Researcher: The surface this minibinder covers on bacterial integration host factor subunit beta runs across the target's helices and onto its strands, and is largely hydrophobic, with charged residues scattered through it.

The target sequence is: MIKSELVEIIANRNPHLFQRDVENIVGAVFEEISAALAEGNRVELRGFGAFSVKNRPARNGRNPRTGEAVSVDEKWVPFFKTGKELRDRLNGK

The 85-residue starting binder is: SIRKLIEWVRAFFRLLRMGGLSDEEKLEKLMRVVGDVPDPERMARYVMSLVTDIIITMGIYIEKSPEKGEEFADILYENMPRARQ

Predicted complex (target, then binder):
């Protein structure tokens, strides 16, 4: 799961923080992104990239953890595009 | 306290949304938010580093595959206030 994997990575890099505190910090960043997307469908972070939303039409699916059938309503799905600086870091420049 | 650290994390995220600020300008503004601590520059730089690391790591995970991007979207939806969904 991306959130718990992210928390683990960040906690390993910050051993002076309790894992619970890292969870709360990461959660706050997720909340800021969500709130900003709710305002305008796009969040630009200078030097990092941009989060934007795309429409996802209603469909039926399954919860991959339980196999339970679920209805997936039409909603806007976040999309992240990396900026040049971030892409350069990922490629080792 | 953790509550203060979270407030500072949110403040820096909002600074990242502002265009036209240099890294030095972001540091100065964040130092004023951090304020009443023994070494506000060190704390502000730490907050900046922490948020940067989180966002970069998110970006890596979103770029890995459609499944990671969709999982990210589901988490963002769960964090949104129900009244706004």
């Amino acid at each position: 799961m991306i959130k718990s994997e992210l928390v683990e990575i960040i906690a390993n890099r910050n051993p002076h923080l309790f894992q619970r505190d890292v969870e709360n910090i990461v959660g706050a960043v997720f909340e800021e992104i969500s709130a900003a997307l709710a305002e305008g469908n796009r969040v630009e972070l200078r030097g990092f990239g941009a989060f934007s939303v795309k429409n996802r039409p209603a469909r039926n699916g399954r919860n991959p953890r339980t196999g339970e059938a679920v209805s997936v309503d039409e909603k806007w799905v976040p999309f992240f595009k990396t900026g040049k600086e971030l892409r350069d870091r990922l490629n080792g420049k | 306290s953790i509550r203060k650290l979270i407030e500072w994390v949110r403040a820096f995220f909002r600074l990242l949304r502002m265009g036209g600020l240099s890294d030095e300008e972001k540091l100065e503004k964040l130092m004023r938010v951090v304020g009443d601590v023994p070494d506000p520059e060190r704390m502000a730089r730490y907050v900046m580093s922490l948020v940067t690391d989180i966002i970069i790591t998110m970006g890596i995970y979103i770029e890995k595959s459609p499944e990671k991007g969709e999982e990210f979207a589901d988490i963002l939806y769960e964090n949104m206030p129900r009244a706004r969904q």

How are the candidates judged?

Modeller: All structures and binding outcomes here are computed predictions, and none has been measured. Each candidate is compared with the template, meaning the best design so far.

Researcher: What does L76M, in the binder's fourth helix, do?

Modeller: It scores level with the template, so leucine stays. Both side chains lie against target F30 and I33. Methionine also reaches L37, but the backbone hydrogen bond to target S34 is lost.

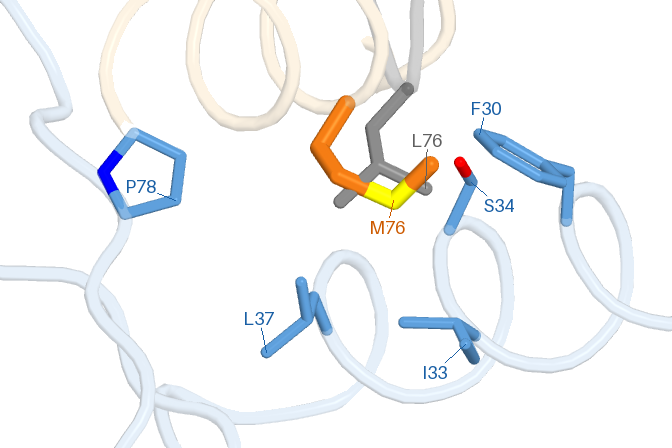
L76M beside target F30, I33, S34 and L37, with the old side chain gray, the new one orange and target residues blue. Dashes in these pictures mark polar contacts in a single prediction; the text follows the consensus of the predictions, so the two can differ.

Researcher: And I6S in the first helix, with L50F and I55E in the third?

Modeller: The predicted effect is negative. F50 gains target I10, N14 and L17, but S6 gives up most of the packing on target N24 and I25, and E55 puts a charge against hydrophobic target L45. Either could be costly, though the changes are not tested separately.

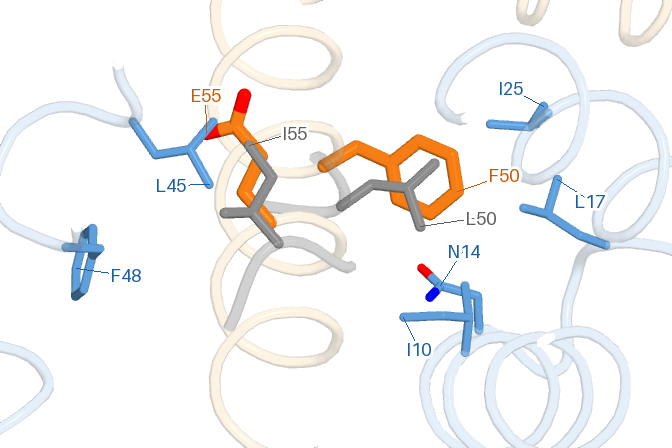
L50F and I55E with target I10, N14, L17, I25 and L45.

Researcher: What about I54K, I56V and E71K?

Modeller: This candidate scores far below the template, and cannot be placed reliably on the target. I54 normally nestles among target I10, V26 and V29, where burying a lysine would probably be expensive. The other changes may contribute by disturbing contacts with target L86, M1 and I2.

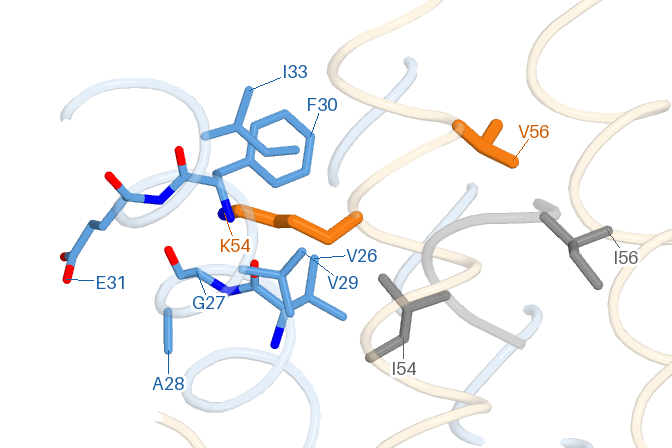
I54K and I56V laid onto the template's pose, near target V26, V29, F30 and I33.

Researcher: Does reversing a charge with K68D matter?

Modeller: The predicted effect is neutral. The salt bridge to target E5 disappears and aspartate only grazes target I2, which suggests that this ion pair is dispensable.

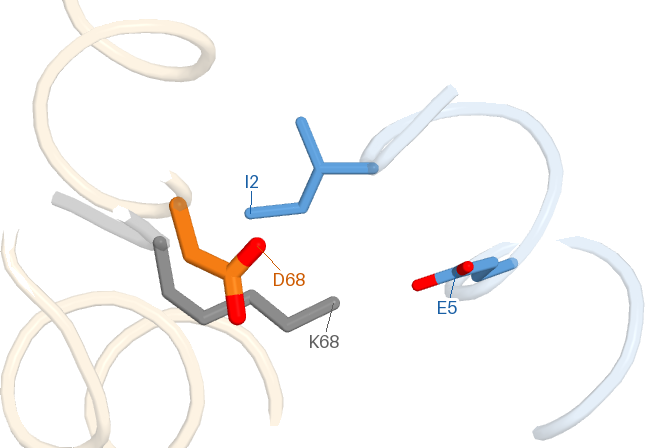
K68D with target I2 and E5.

Researcher: How do F13V, T57L and F72I fare together?

Modeller: The modelled interface improves, and this becomes the template. L57 trades threonine's hydrogen bond to target R13 for packing on I10, while keeping L6 and I9, a patch that plausibly suits leucine. The smaller V13 retains only target V29 and E32, and I72 only target I2. Nearby, the backbone hydrogen bond from binder L16 shifts from target R46 to E44. The credit belongs to the three changes as a group.

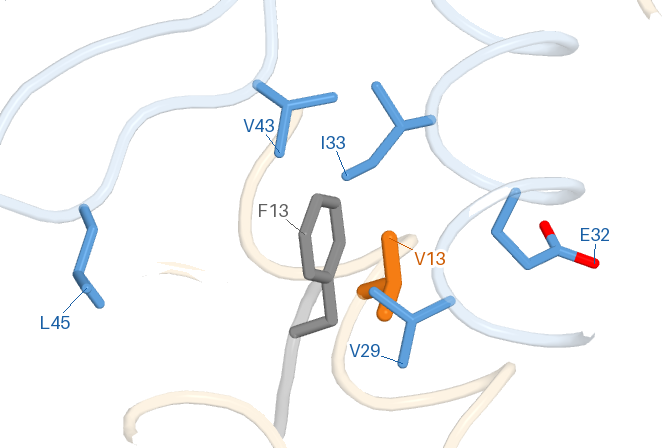
F13V with target V29, E32, I33, V43 and L45.

Researcher: What happens with F12Y in the first helix?

Modeller: It scores about the same. Phenylalanine has no consistent contact with the target, and tyrosine merely brushes target L45, so the added hydroxyl seems to have little to act on.

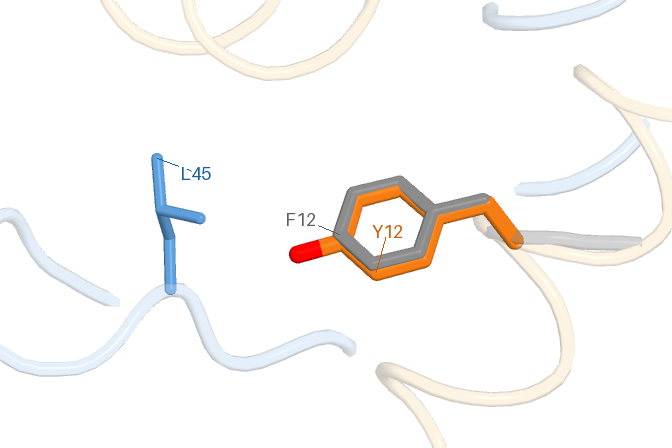
F12Y beside target L45.

Researcher: And Y46T, L76F and Q85V?

Modeller: That candidate is expected to be a weaker binder. T46 loses tyrosine's hydrogen bonds to target N14 and H16, a plausible cause. F76 keeps leucine's neighbours and adds target L37, although more contact need not mean a better fit. Binder position 85 has no lasting contact either way.

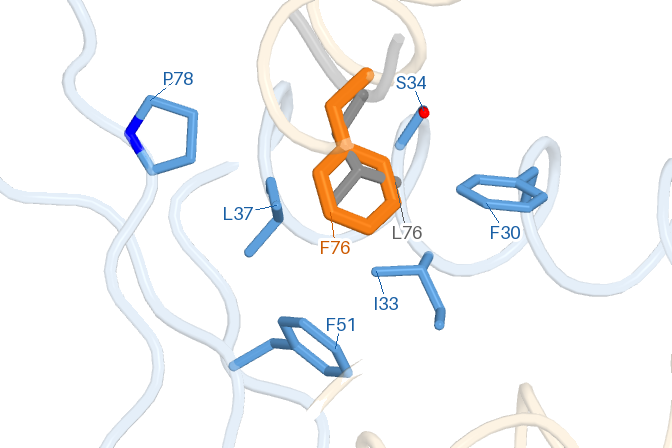
L76F among target F30, I33, L37, F51 and P78.

Researcher: What does A73M do in the fourth helix?

Modeller: It is predicted to improve binding, and is carried into the template. Alanine scarcely reaches target P78, whereas methionine lies against F51, P78, F79 and F80 on the target's strands. Its long, flexible, nonpolar side chain probably fills space that alanine leaves empty.

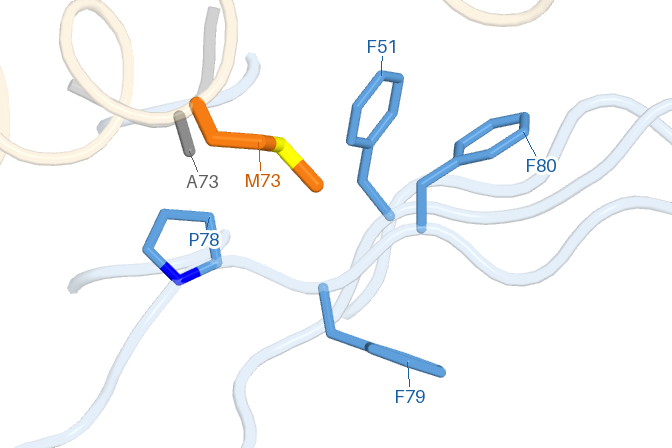
A73M with target F51, P78, F79 and F80.

Researcher: And I75L, two residues along?

Modeller: The modelled interface holds steady, and isoleucine stays. Both isomers rest on target K3 and F30, so the position of the branch appears unimportant.

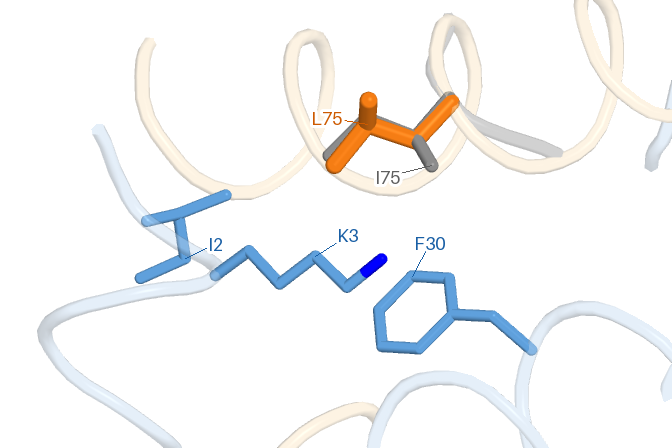
I75L with target I2, K3 and F30.

Researcher: How does V9M compare?

Modeller: It scores on a par with the template. Methionine meets the same target residue as valine, I25, and finds no new partner. Binder I2 gains contact with that residue while binder L5 loses it.

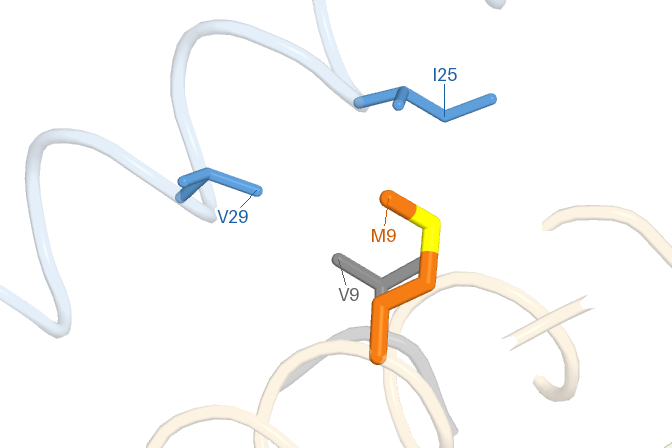
V9M with target I25 and V29.

Researcher: What about D53S in the third helix?

Modeller: Predicted binding is essentially unchanged. In this template aspartate only skims target I10 and R13, and serine does likewise, so there is apparently little to lose.

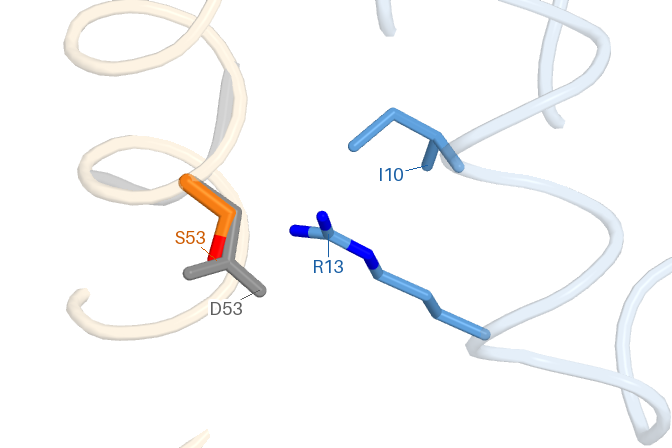
D53S with target I10 and R13.

Researcher: And L50Y, one turn earlier?

Modeller: The predicted effect is negligible. Tyrosine keeps target I25, adds N14 and L17, and hydrogen-bonds to H16. However, binder Y46 loses its hold on target N14 and H16, so one tyrosine seems to substitute for the other.

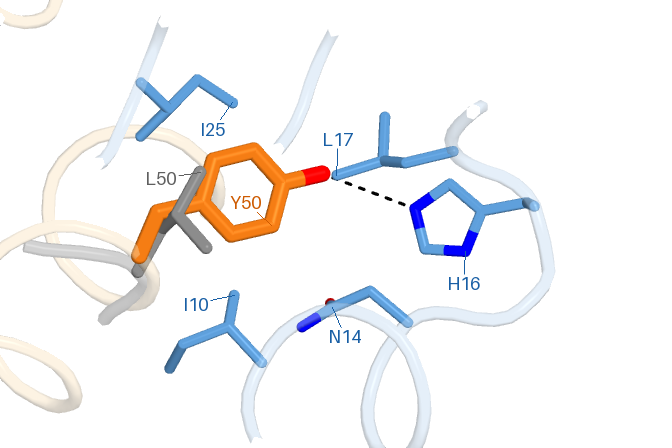
L50Y with target N14, H16, L17 and I25.

Researcher: What comes of L16H, D53E and R84G?

Modeller: The modelled interface deteriorates. Binder H16 keeps the backbone bond to target E44 and touches more of that strand, E53 forms a salt bridge with target R13, and G84 lets go of target A38. These contacts do not clearly explain the decline, though polar histidine may suit target V43 and L45 poorly.

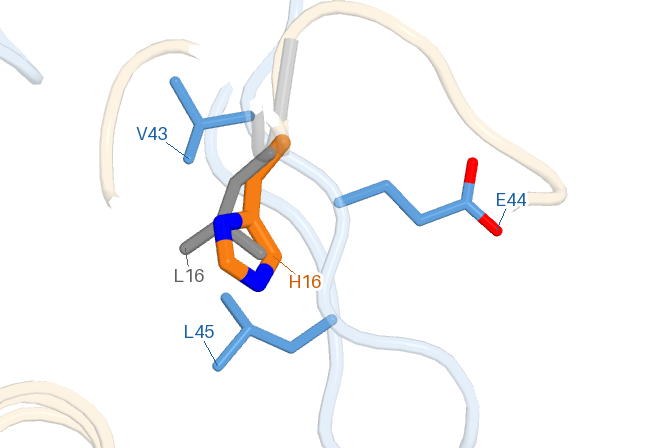
L16H with target V43, E44 and L45.

Researcher: And R17A, K64I and R84N?

Modeller: Together they score level with the template. A17 gives up the salt bridge to target E39, N84 leaves target A38, and I64 rests on target L90 as lysine does. Added packing elsewhere, including binder V13 on target I33, may compensate.

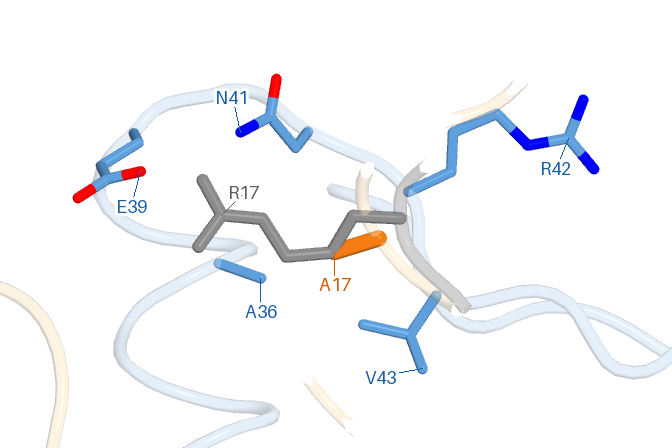
R17A with target A36, E39, N41, R42 and V43.

Researcher: What does R10E do in the first helix?

Modeller: It is expected to bind about as well. Salt bridges to target E31 and E32 vanish, and the new glutamate sits close to the like charge of E32. The contacts do not explain why this is tolerated.

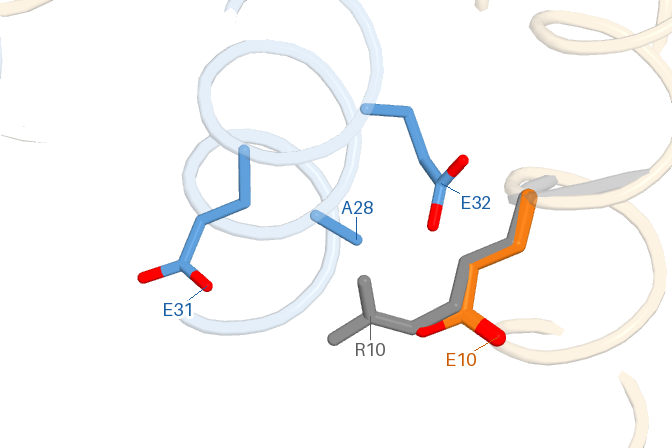
R10E with target A28, E31 and E32.

Researcher: How about V51I in the third helix?

Modeller: It scores neither above nor below the template. The extra carbon turns a glancing contact with target V29 into closer packing, apparently too small a gain to register.

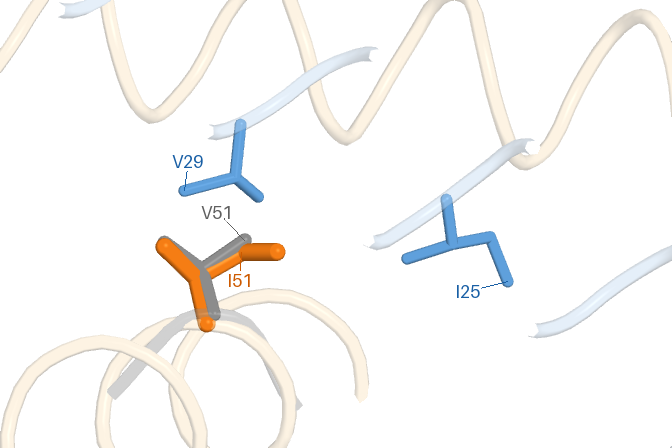
V51I with target I25 and V29.

Researcher: And I54Y, I56W and E63I, all in that helix?

Modeller: They are predicted to impair binding. Y54 exchanges target I10 for L6 and F30 and hydrogen-bonds to the backbone of V26. W56 leaves target L45 and extends to E85, L86 and R89, while I63 loses the hydrogen bond to target T82. The large rings may fit less comfortably despite their reach, but no single change can be blamed.

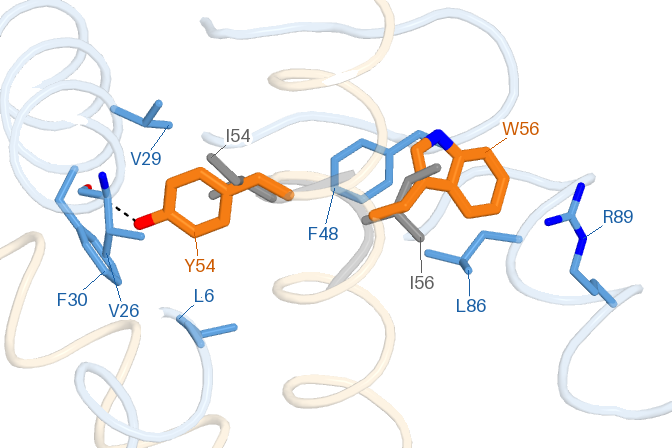
I54Y and I56W with target L6, V26, F30, F48, L86 and R89.

Researcher: What is the effect of R14N?

Modeller: The modelled interface is about as good as before. Asparagine replaces arginine's packing and salt bridge on target E32 with a hydrogen bond, so a positive charge seems unnecessary here.

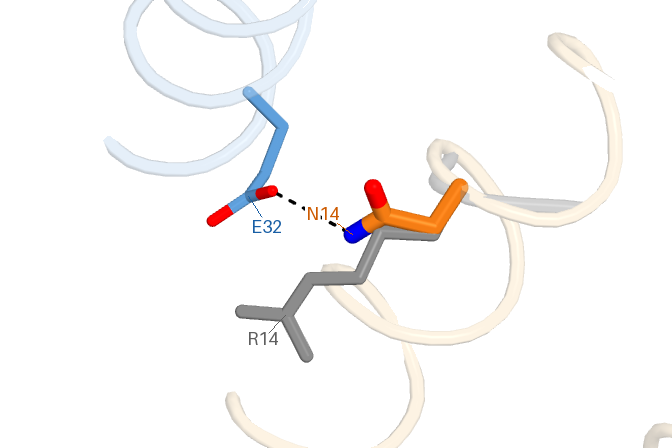
R14N beside target E32.

Researcher: And L16N, L57M and G59I?

Modeller: This candidate scores below the template. N16 keeps the backbone bond to target E44 but loses packing on V43, and M57 loses target I10. I59 gains packing on target F80 and L86. The lost hydrophobic contacts may outweigh that gain, or isoleucine may crowd a site that accommodates glycine.

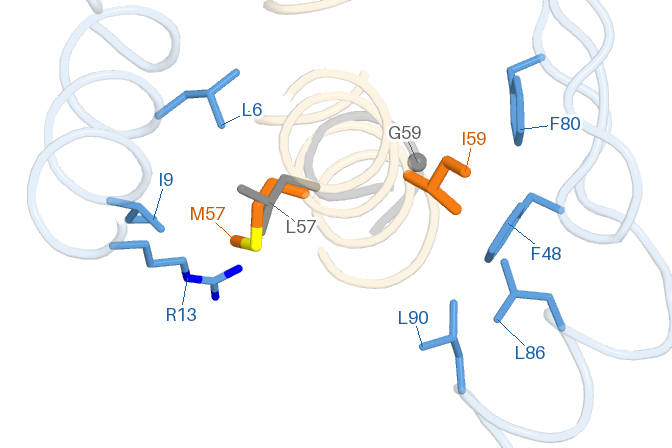
L57M and G59I with target L6, I9, F80 and L86.

Researcher: Which design is best overall?

Modeller: The one carrying F13V, T57L, F72I and A73M. It scores far above the start, and its interface is predicted with confidence.

Its sequence is: SIRKLIEWVRAFVRLLRMGGLSDEEKLEKLMRVVGDVPDPERMARYVMSLVTDIIILMGIYIEKSPEKGEEIMDILYENMPRARQ

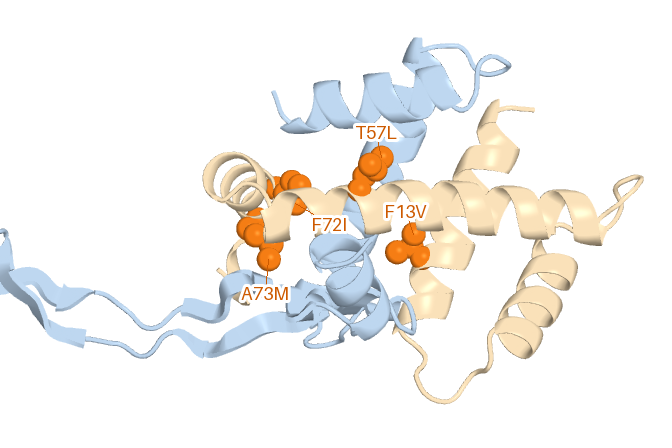
The final complex, with the target pale blue, the binder pale orange and side chains that differ from the start as orange spheres.

Researcher: So what does this target want from a binder?

Modeller: The predictions favor medium-sized nonpolar side chains fitted to its hydrophobic surface. The clearest case is methionine at binder position 73, against target F51 and P78 to F80. Leucine at 57, on target L6, I9 and I10, is favored in company with V13 and I72. Binder L16, I54, I55, I56 and L76 supply further packing, and Y46 offers hydrogen bonds to target N14 and H16.

The salt bridges from binder positions 10, 14, 17 and 68 each appear dispensable, and extra contact alone often brings nothing. The predictions argue against polar or charged residues at 16, 54 and 55, bulky rings at 54 and 56, and removing Y46 without replacing its contacts. Those cautions are less certain, because each comes from candidates with several changes.